# Reviewing a nanobody interface on a putative sterol carrier protein

## The target and its site

The target was a putative sterol carrier protein; the sequence used may be a single domain of it. The binder was a nanobody, a single antibody domain that reaches its target mainly through three loops, CDR1 to CDR3. Structures and rankings alike were computed by judging modelled interfaces, and nothing was measured.

Target sequence: MYEPFSEAWAKAYCEALNANEAYRQAAATWEGAIVLAVEADPALGLEEKRGIYLDLHHGQCRGARQASPEDFEQAPYVITADARTWKELTEGVMDPVSALMRGKLKLEKGDMAALAGYMMAALELTNTARQVPTLYPEGL

Starting nanobody: QVQLQESGGGLVQAGGSLRLSCAASGSTFDFQGLTWYRQAPGKQREWVATMLGDGQTYYASSVEGRFTLSRDNAKNTVYLQMNSLKPEDTAVYYCNLLLRYRFYWGQGTQVTVSS

Structure prediction before any mutation:
Amino acid sequence: MYEPFSEAWAKAYCEALNANEAYRQAAATWEGAIVLAVEADPALGLEEKRGIYLDLHHGQCRGARQASPEDFEQAPYVITADARTWKELTEGVMDPVSALMRGKLKLEKGDMAALAGYMMAALELTNTARQVPTLYPEGL
Amino acid sequence: QVQLQESGGGLVQAGGSLRLSCAASGSTFDFQGLTWYRQAPGKQREWVATMLGDGQTYYASSVEGRFTLSRDNAKNTVYLQMNSLKPEDTAVYYCNLLLRYRFYWGQGTQVTVSS
């Protein structure tokens, strides 16, 4: 079991993406690293915003790491949500397009027009995250 | 069962206009997203435009300013108004619907723009 948004979790997620044929096809033309971030929530023991950096390119994840402050600043895409939203997305209770429309996922950096062409890839990203064995905080 | 039908394609001279329709049957029209793609012979499928369920619209740079999405909920239909058509817009146009966590595809409608 991996701690969510940890370095080990990021690497496991990257490997799972590379094993997902549906993601590879849906994201075949995608170019751009993405930081996925969870908002701070002290009640859950998340004292600071935490992110992972995914080097996504043409349906492949070329590497992943826990995001540094420089990664937040320099990545072409930064997408943020609270912990419950990320859990609901990975469990399939909520799709990423609905989450964006309701303001539960926030595109803090990047081009919404580019993302709008990759809705199938976005769904496969969240489907793949569910395959990573994850230890969620209590109360979530 | 949700089914999508594209219509409105045809042959048009460069500079002309066409309006494509994507009509849904078999479900309510409360989609999360509706996307137009196009594919010319020998090329990869290309994103054209997307309407989100809240009505926000997005366009590929190659069509922005020329193509416009609109929605008629009474008819369960999204339209793609295509103005100032160019020969490079020639393709089969496909409608793709994200509804209740599933994607649905239409069969496509041919658009041919002559010079």

Residues are numbered sequentially along each chain. The target's site was mostly greasy helix surface, rich in methionine, alanine, leucine and valine, beside a more polar loop that includes D95. In the starting model, the binder's framework residues W47 and W105 lay against target residues A116 and G117 and against M120, respectively. The side chains of binder Y37 and T50 hydrogen-bonded to the backbone of target G117 and A116. Binder L52 covered target M101. Each step below was compared with the best design so far.

## CDR3 and CDR1 beside V97 and the D95 loop

Step 1 was the swap L98Q in the binder's CDR3. L98 had rested against the target's V97, one nonpolar side chain on another. The variant ranked worse, so L98 stayed. The model gave Q98 no reliable placement. A likely reason is that a polar amide suits greasy V97 less well than leucine does.

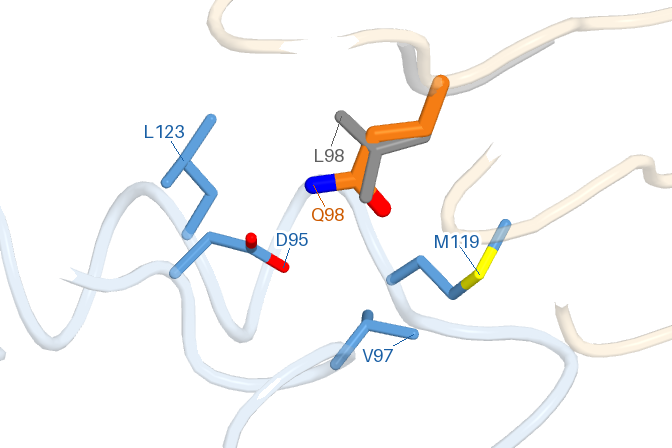
Close-up of L98Q laid onto the earlier design's pose, near target residues D95, V97, M119 and L123, with the old side chain gray, the new one orange and the target's residues blue. Each close-up shows one of several predicted models, with close polar atoms joined by dashes; a bond that most other predictions lack is treated as absent in the text.

Step 2 paired two CDR3 swaps, L98K and Y101M. L98 still met target V97, while the side chain of Y101 hydrogen-bonded to the backbone of target V93 and touched V93, M94 and D95. The pair ranked worse and was dropped. Neither new side chain settled into a dependable position. Lysine's charge beside V97 and the loss of tyrosine's polar group could each have contributed, but the pair cannot separate them.

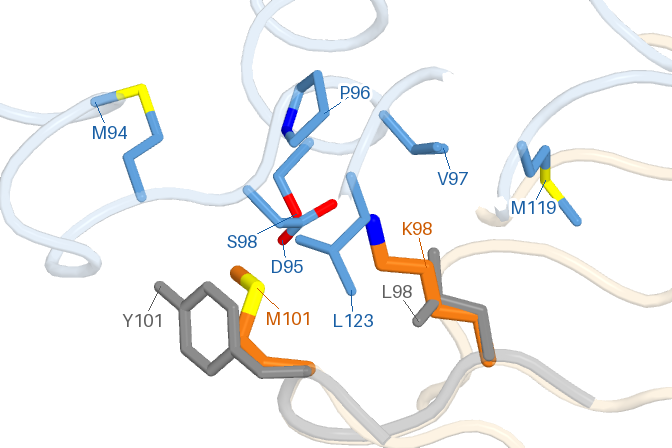
Close-up of L98K and Y101M laid onto the earlier design's pose, with target residues including M94, D95, V97 and M119.

Step 3 moved to CDR1 with the swap Q32R. Q32 had lain across target residues V97 and M101. The result ranked worse, and Q32 was kept. R32 had no trustworthy pose, perhaps because a full charge is costly to place against two nonpolar side chains.

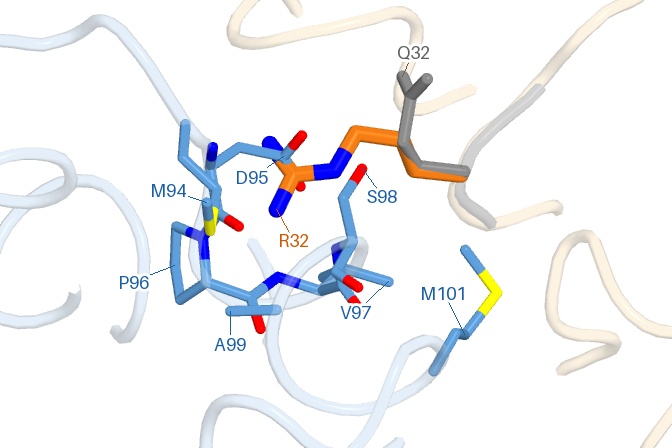
Close-up of Q32R laid onto the earlier design's pose, with target residues including V97, S98 and M101.

Step 4 returned to CDR3 with the swap Y101W, replacing the tyrosine that bonded to the backbone of target V93 and touched V93, M94 and D95. This, too, ranked worse, leaving the best design so far unchanged. W101 could not be placed with confidence; its larger ring system may have fitted this loop poorly.

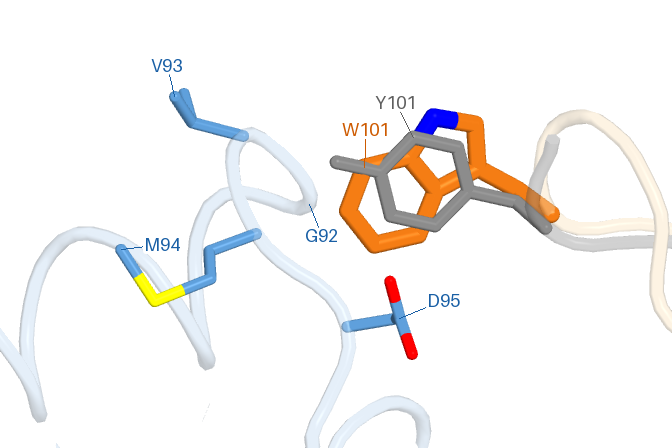
Close-up of Y101W with target residues G92, V93, M94 and D95.

Step 5 joined Y58F in CDR2 to Y101R in CDR3. Y58 had sat on target residues M112, A113 and A116, and Y101 held the V93 contacts just described. Together the swaps ranked better, and both were carried forward. F58 kept all three of its predecessor's contacts. The side chain of R101 now hydrogen-bonded to the backbone of target G92 and touched G92 and D95. Arginine's positive charge near acidic D95 is a plausible advantage, but this step alone could not divide the gain between the two swaps.

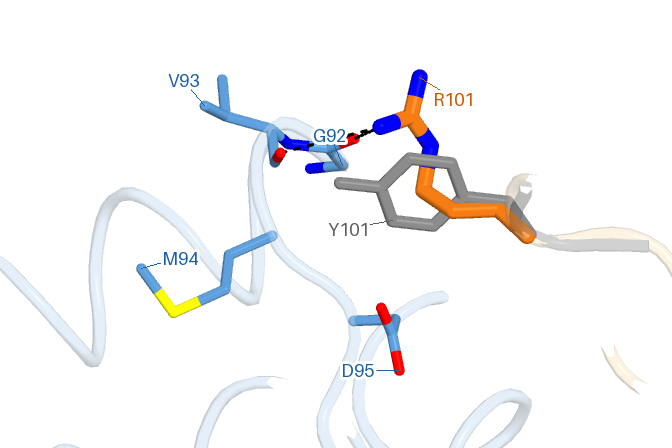
Close-up of Y101R with target residues G92, V93, M94 and D95.

## CDR2 over L100 and M101

Step 6 was the swap Q56R in CDR2. Q56 had made no lasting contact with the target. The variant ranked better and became the best design so far. R56 only grazed target residues L100 and M101, which is too little contact to explain the gain.

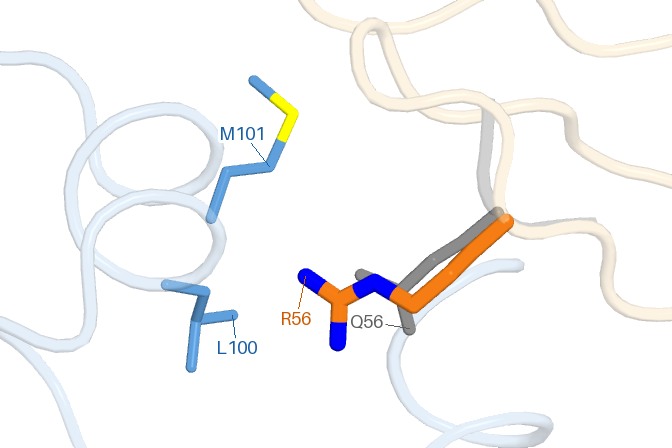
Close-up of Q56R with target residues L100 and M101.

Step 7 tested the swap D54Y, also in CDR2, where D54 had lain against target M101. It ranked far worse, and D54 was retained. Y54 found no reliable pose. The much larger ring may simply have lacked room here.

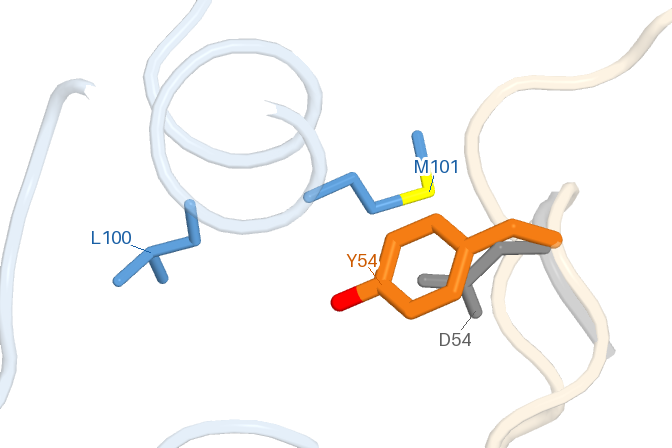
Close-up of D54Y laid onto the earlier design's pose, with target residues L100 and M101.

Step 8 combined G53N in CDR2 with R101E in CDR3. G53 had only brushed target M101. R101 was far busier: its side chain hydrogen-bonded to the backbone of target M94 and to N127, and it touched G92 and D95, although it also sat near the like-charged R130. The pair ranked far worse, so both original residues stayed. Neither replacement was placed dependably. Glutamate would bring a negative charge towards acidic D95, a likely penalty, though N53 may have done harm as well.

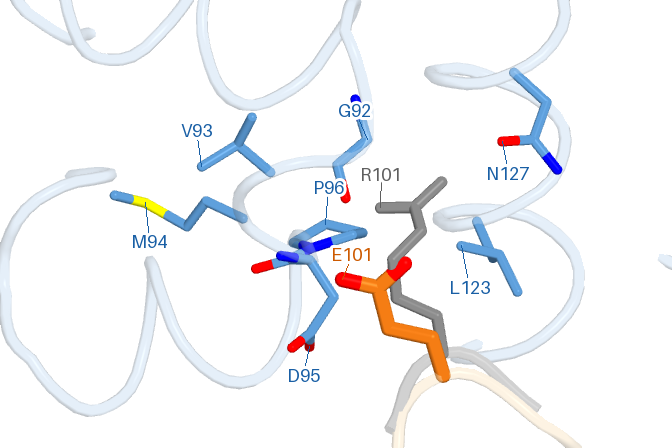
Close-up of R101E with target residues including G92, M94, D95 and N127.

## The helix face around M119

Step 9 was the swap T35F in CDR1. T35 had made only light contact with target residues A116 and M119. The variant ranked far worse and was set aside. F35 did press on M119, but neighboring binder residues lost ground: Y37 left M120, T50 left M119, and R101 traded G92 for V93. The added bulk probably disturbed a fit that was already close.

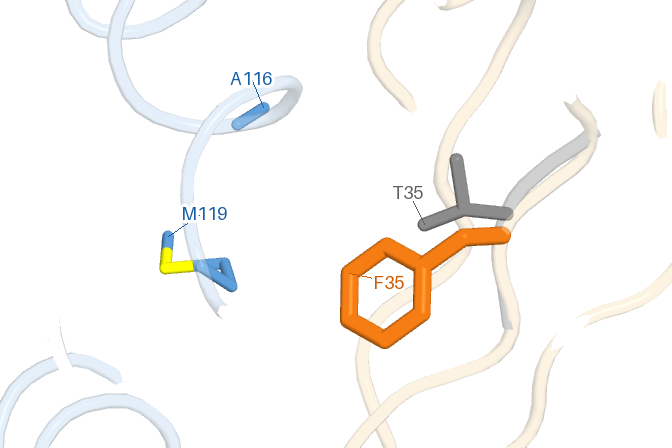
Close-up of T35F with target residues A116 and M119.

Step 10 tried L98K by itself in CDR3. In the best design so far, L98 touched target residues V97 and M119. The swap ranked far worse, so leucine remained. K98 had no dependable pose. With no second swap to share the blame, this points to lysine being a poor choice here, probably because its charge faces nonpolar side chains.

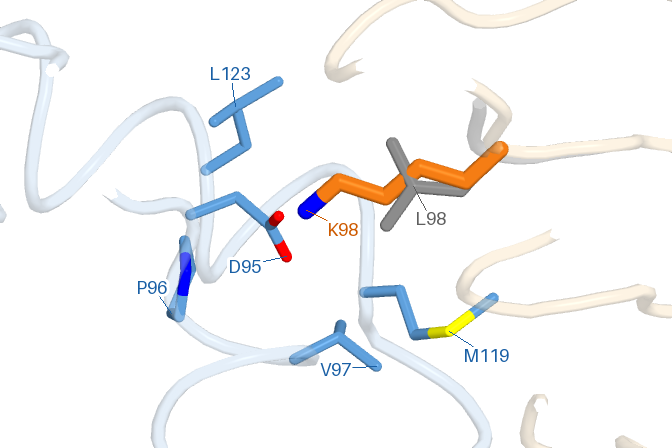
Close-up of L98K laid onto the earlier design's pose, with target residues including D95, V97, M119 and L123.

Step 11 was the swap F103D, farther along CDR3. F103 had filled a greasy area formed by target residues M119, M120 and L123. The change ranked far worse, and F103 was kept. D103 was not placed reliably, as might be expected of a small, charged group among such neighbors.

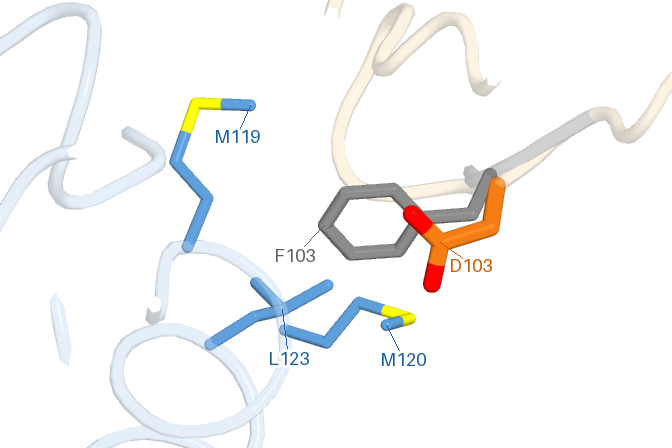
Close-up of F103D laid onto the earlier design's pose, with target residues M119, M120 and L123.

## The M112 and A113 patch, and CDR3 beside it

Step 12 was the swap F58Y in CDR2, restoring the starting residue where F58 lay on target residues M112, A113 and A116. It ranked far worse, and F58 stayed. Y58 touched the same three residues, so the contact list does not explain the drop. The added polar hydroxyl in nonpolar surroundings is one possible cause. The result also suggests that Y58F contributed to the gain in step 5.

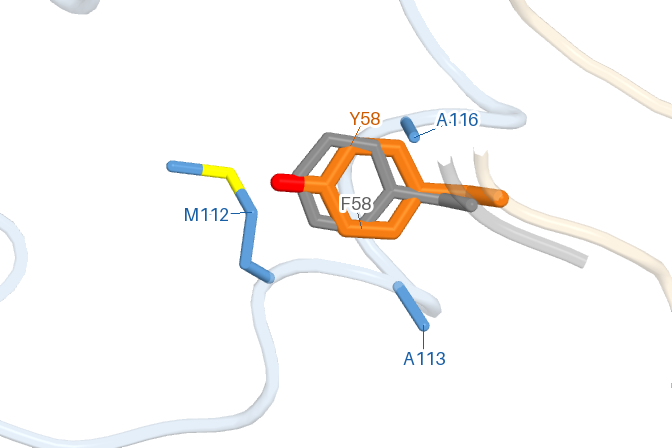
Close-up of F58Y with target residues M112, A113 and A116.

Step 13 was the swap L98F in CDR3, at the leucine touching target residues V97 and M119. It ranked better and was carried forward. F98 kept V97, gave up M119, and reached D95 and L123. A larger nonpolar side chain plausibly covered this surface more fully.

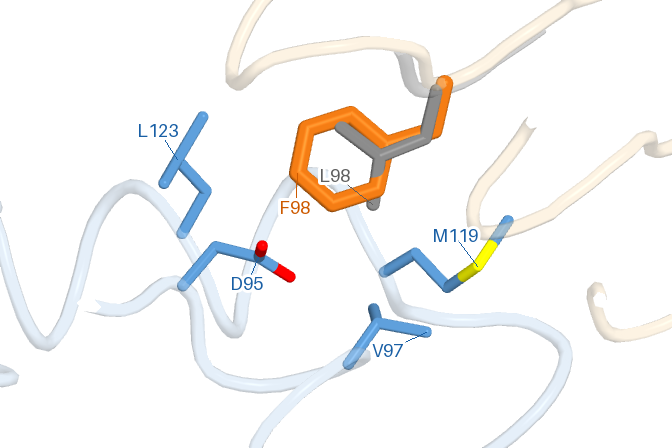
Close-up of L98F with target residues D95, V97, M119 and L123.

Step 14 was the swap F103Y, at the phenylalanine set among target residues M119, M120 and L123. It ranked about the same, so the best design so far stood. Y103 kept M120 and L123 but lost M119. Elsewhere, the binder's Y37 side chain hydrogen-bonded to the backbone of target G117, N96 met M120, and R101 met L123. These gains may have offset the loss.

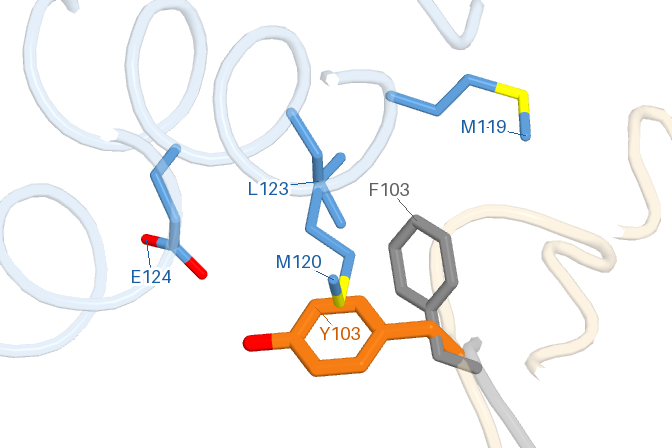
Close-up of F103Y with target residues M119, M120, L123 and E124.

## CDR2 positions 56 and 58

Step 15 paired R56Q with F58W, both in CDR2. R56 had skimmed target residues L100 and M101, while F58 lay on M112, A113 and A116. The pair ranked far worse and was rejected. Q56 lost its light contact, whereas W58 held all three of its own. Step 6 had already favored arginine over glutamine at 56, but how much harm came from tryptophan's extra size remains unresolved.

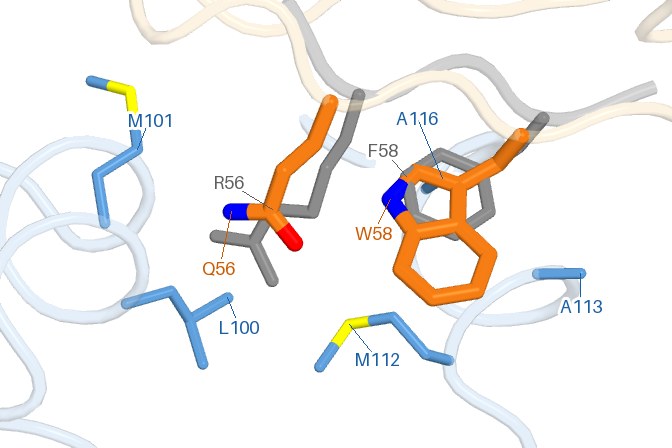
Close-up of R56Q and F58W with target residues L100, M101, M112, A113 and A116.

Step 16 was the swap R56Y, at the same arginine above target residues L100 and M101. It ranked far worse, and R56 remained. Y56 made no lasting contact, and a new hydrogen bond from the Y37 side chain to the backbone of target G117 did not compensate. Tyrosine lacks arginine's positive charge, which may matter here, but the contacts do not settle it.

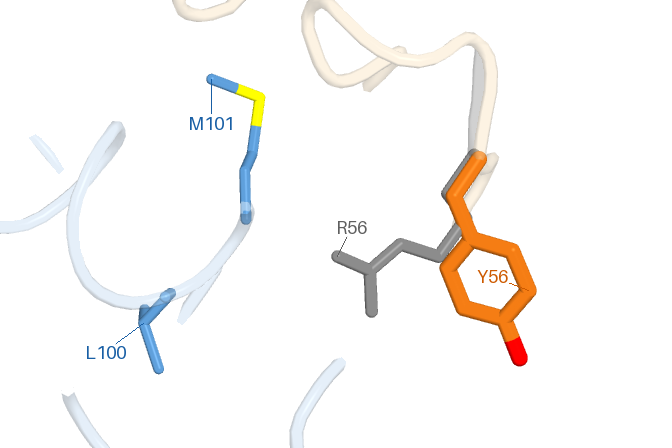
Close-up of R56Y with target residues L100 and M101.

## The overall best design

The overall best was the design reached at step 13. It carried Y58F, Y101R, Q56R and L98F, and ranked far better than the starting nanobody.

Final nanobody: QVQLQESGGGLVQAGGSLRLSCAASGSTFDFQGLTWYRQAPGKQREWVATMLGDGRTFYASSVEGRFTLSRDNAKNTVYLQMNSLKPEDTAVYYCNLFLRRRFYWGQGTQVTVSS

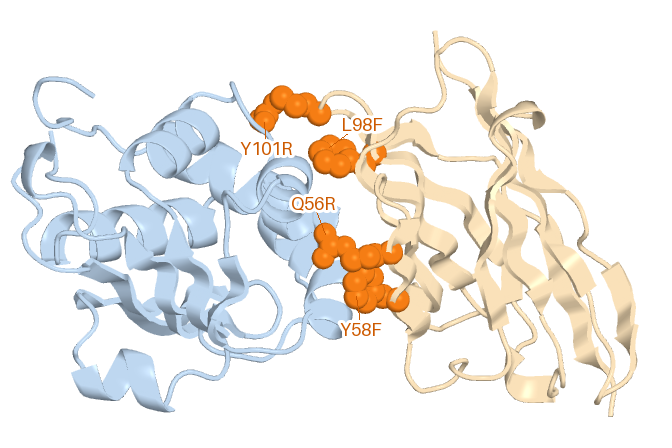
The whole final complex, with the target pale blue, the binder pale orange and the side chains that differ from the start shown as orange spheres.

## What this target wants from a binder

The predictions favored nonpolar side chains over the target's greasy helices. At binder position 98, phenylalanine ranked above leucine, while glutamine and lysine fell below it. Position 103 accepted phenylalanine or tyrosine about equally, but not aspartate. Position 58 favored phenylalanine over tyrosine; tryptophan was tested only alongside another swap, so its own effect is open.

Position 101 faces the more polar loop around target D95. Arginine is the favored choice there, with some doubt, because it arrived together with Y58F. Tryptophan ranked below tyrosine, and methionine and glutamate appeared only in losing pairs. At position 56, arginine outranked both glutamine and tyrosine, for reasons its faint contacts do not show.

Elsewhere, the predictions favored restraint: glutamine rather than arginine at 32, threonine rather than phenylalanine at 35, and aspartate rather than tyrosine at 54. Y37, W47, T50, L52 and W105 also contribute to the modelled interface, but they were never varied, so keeping them is a cautious default rather than a tested lesson. The main things to avoid are charge against the methionine, valine and leucine surface, and added bulk where the fit is already close.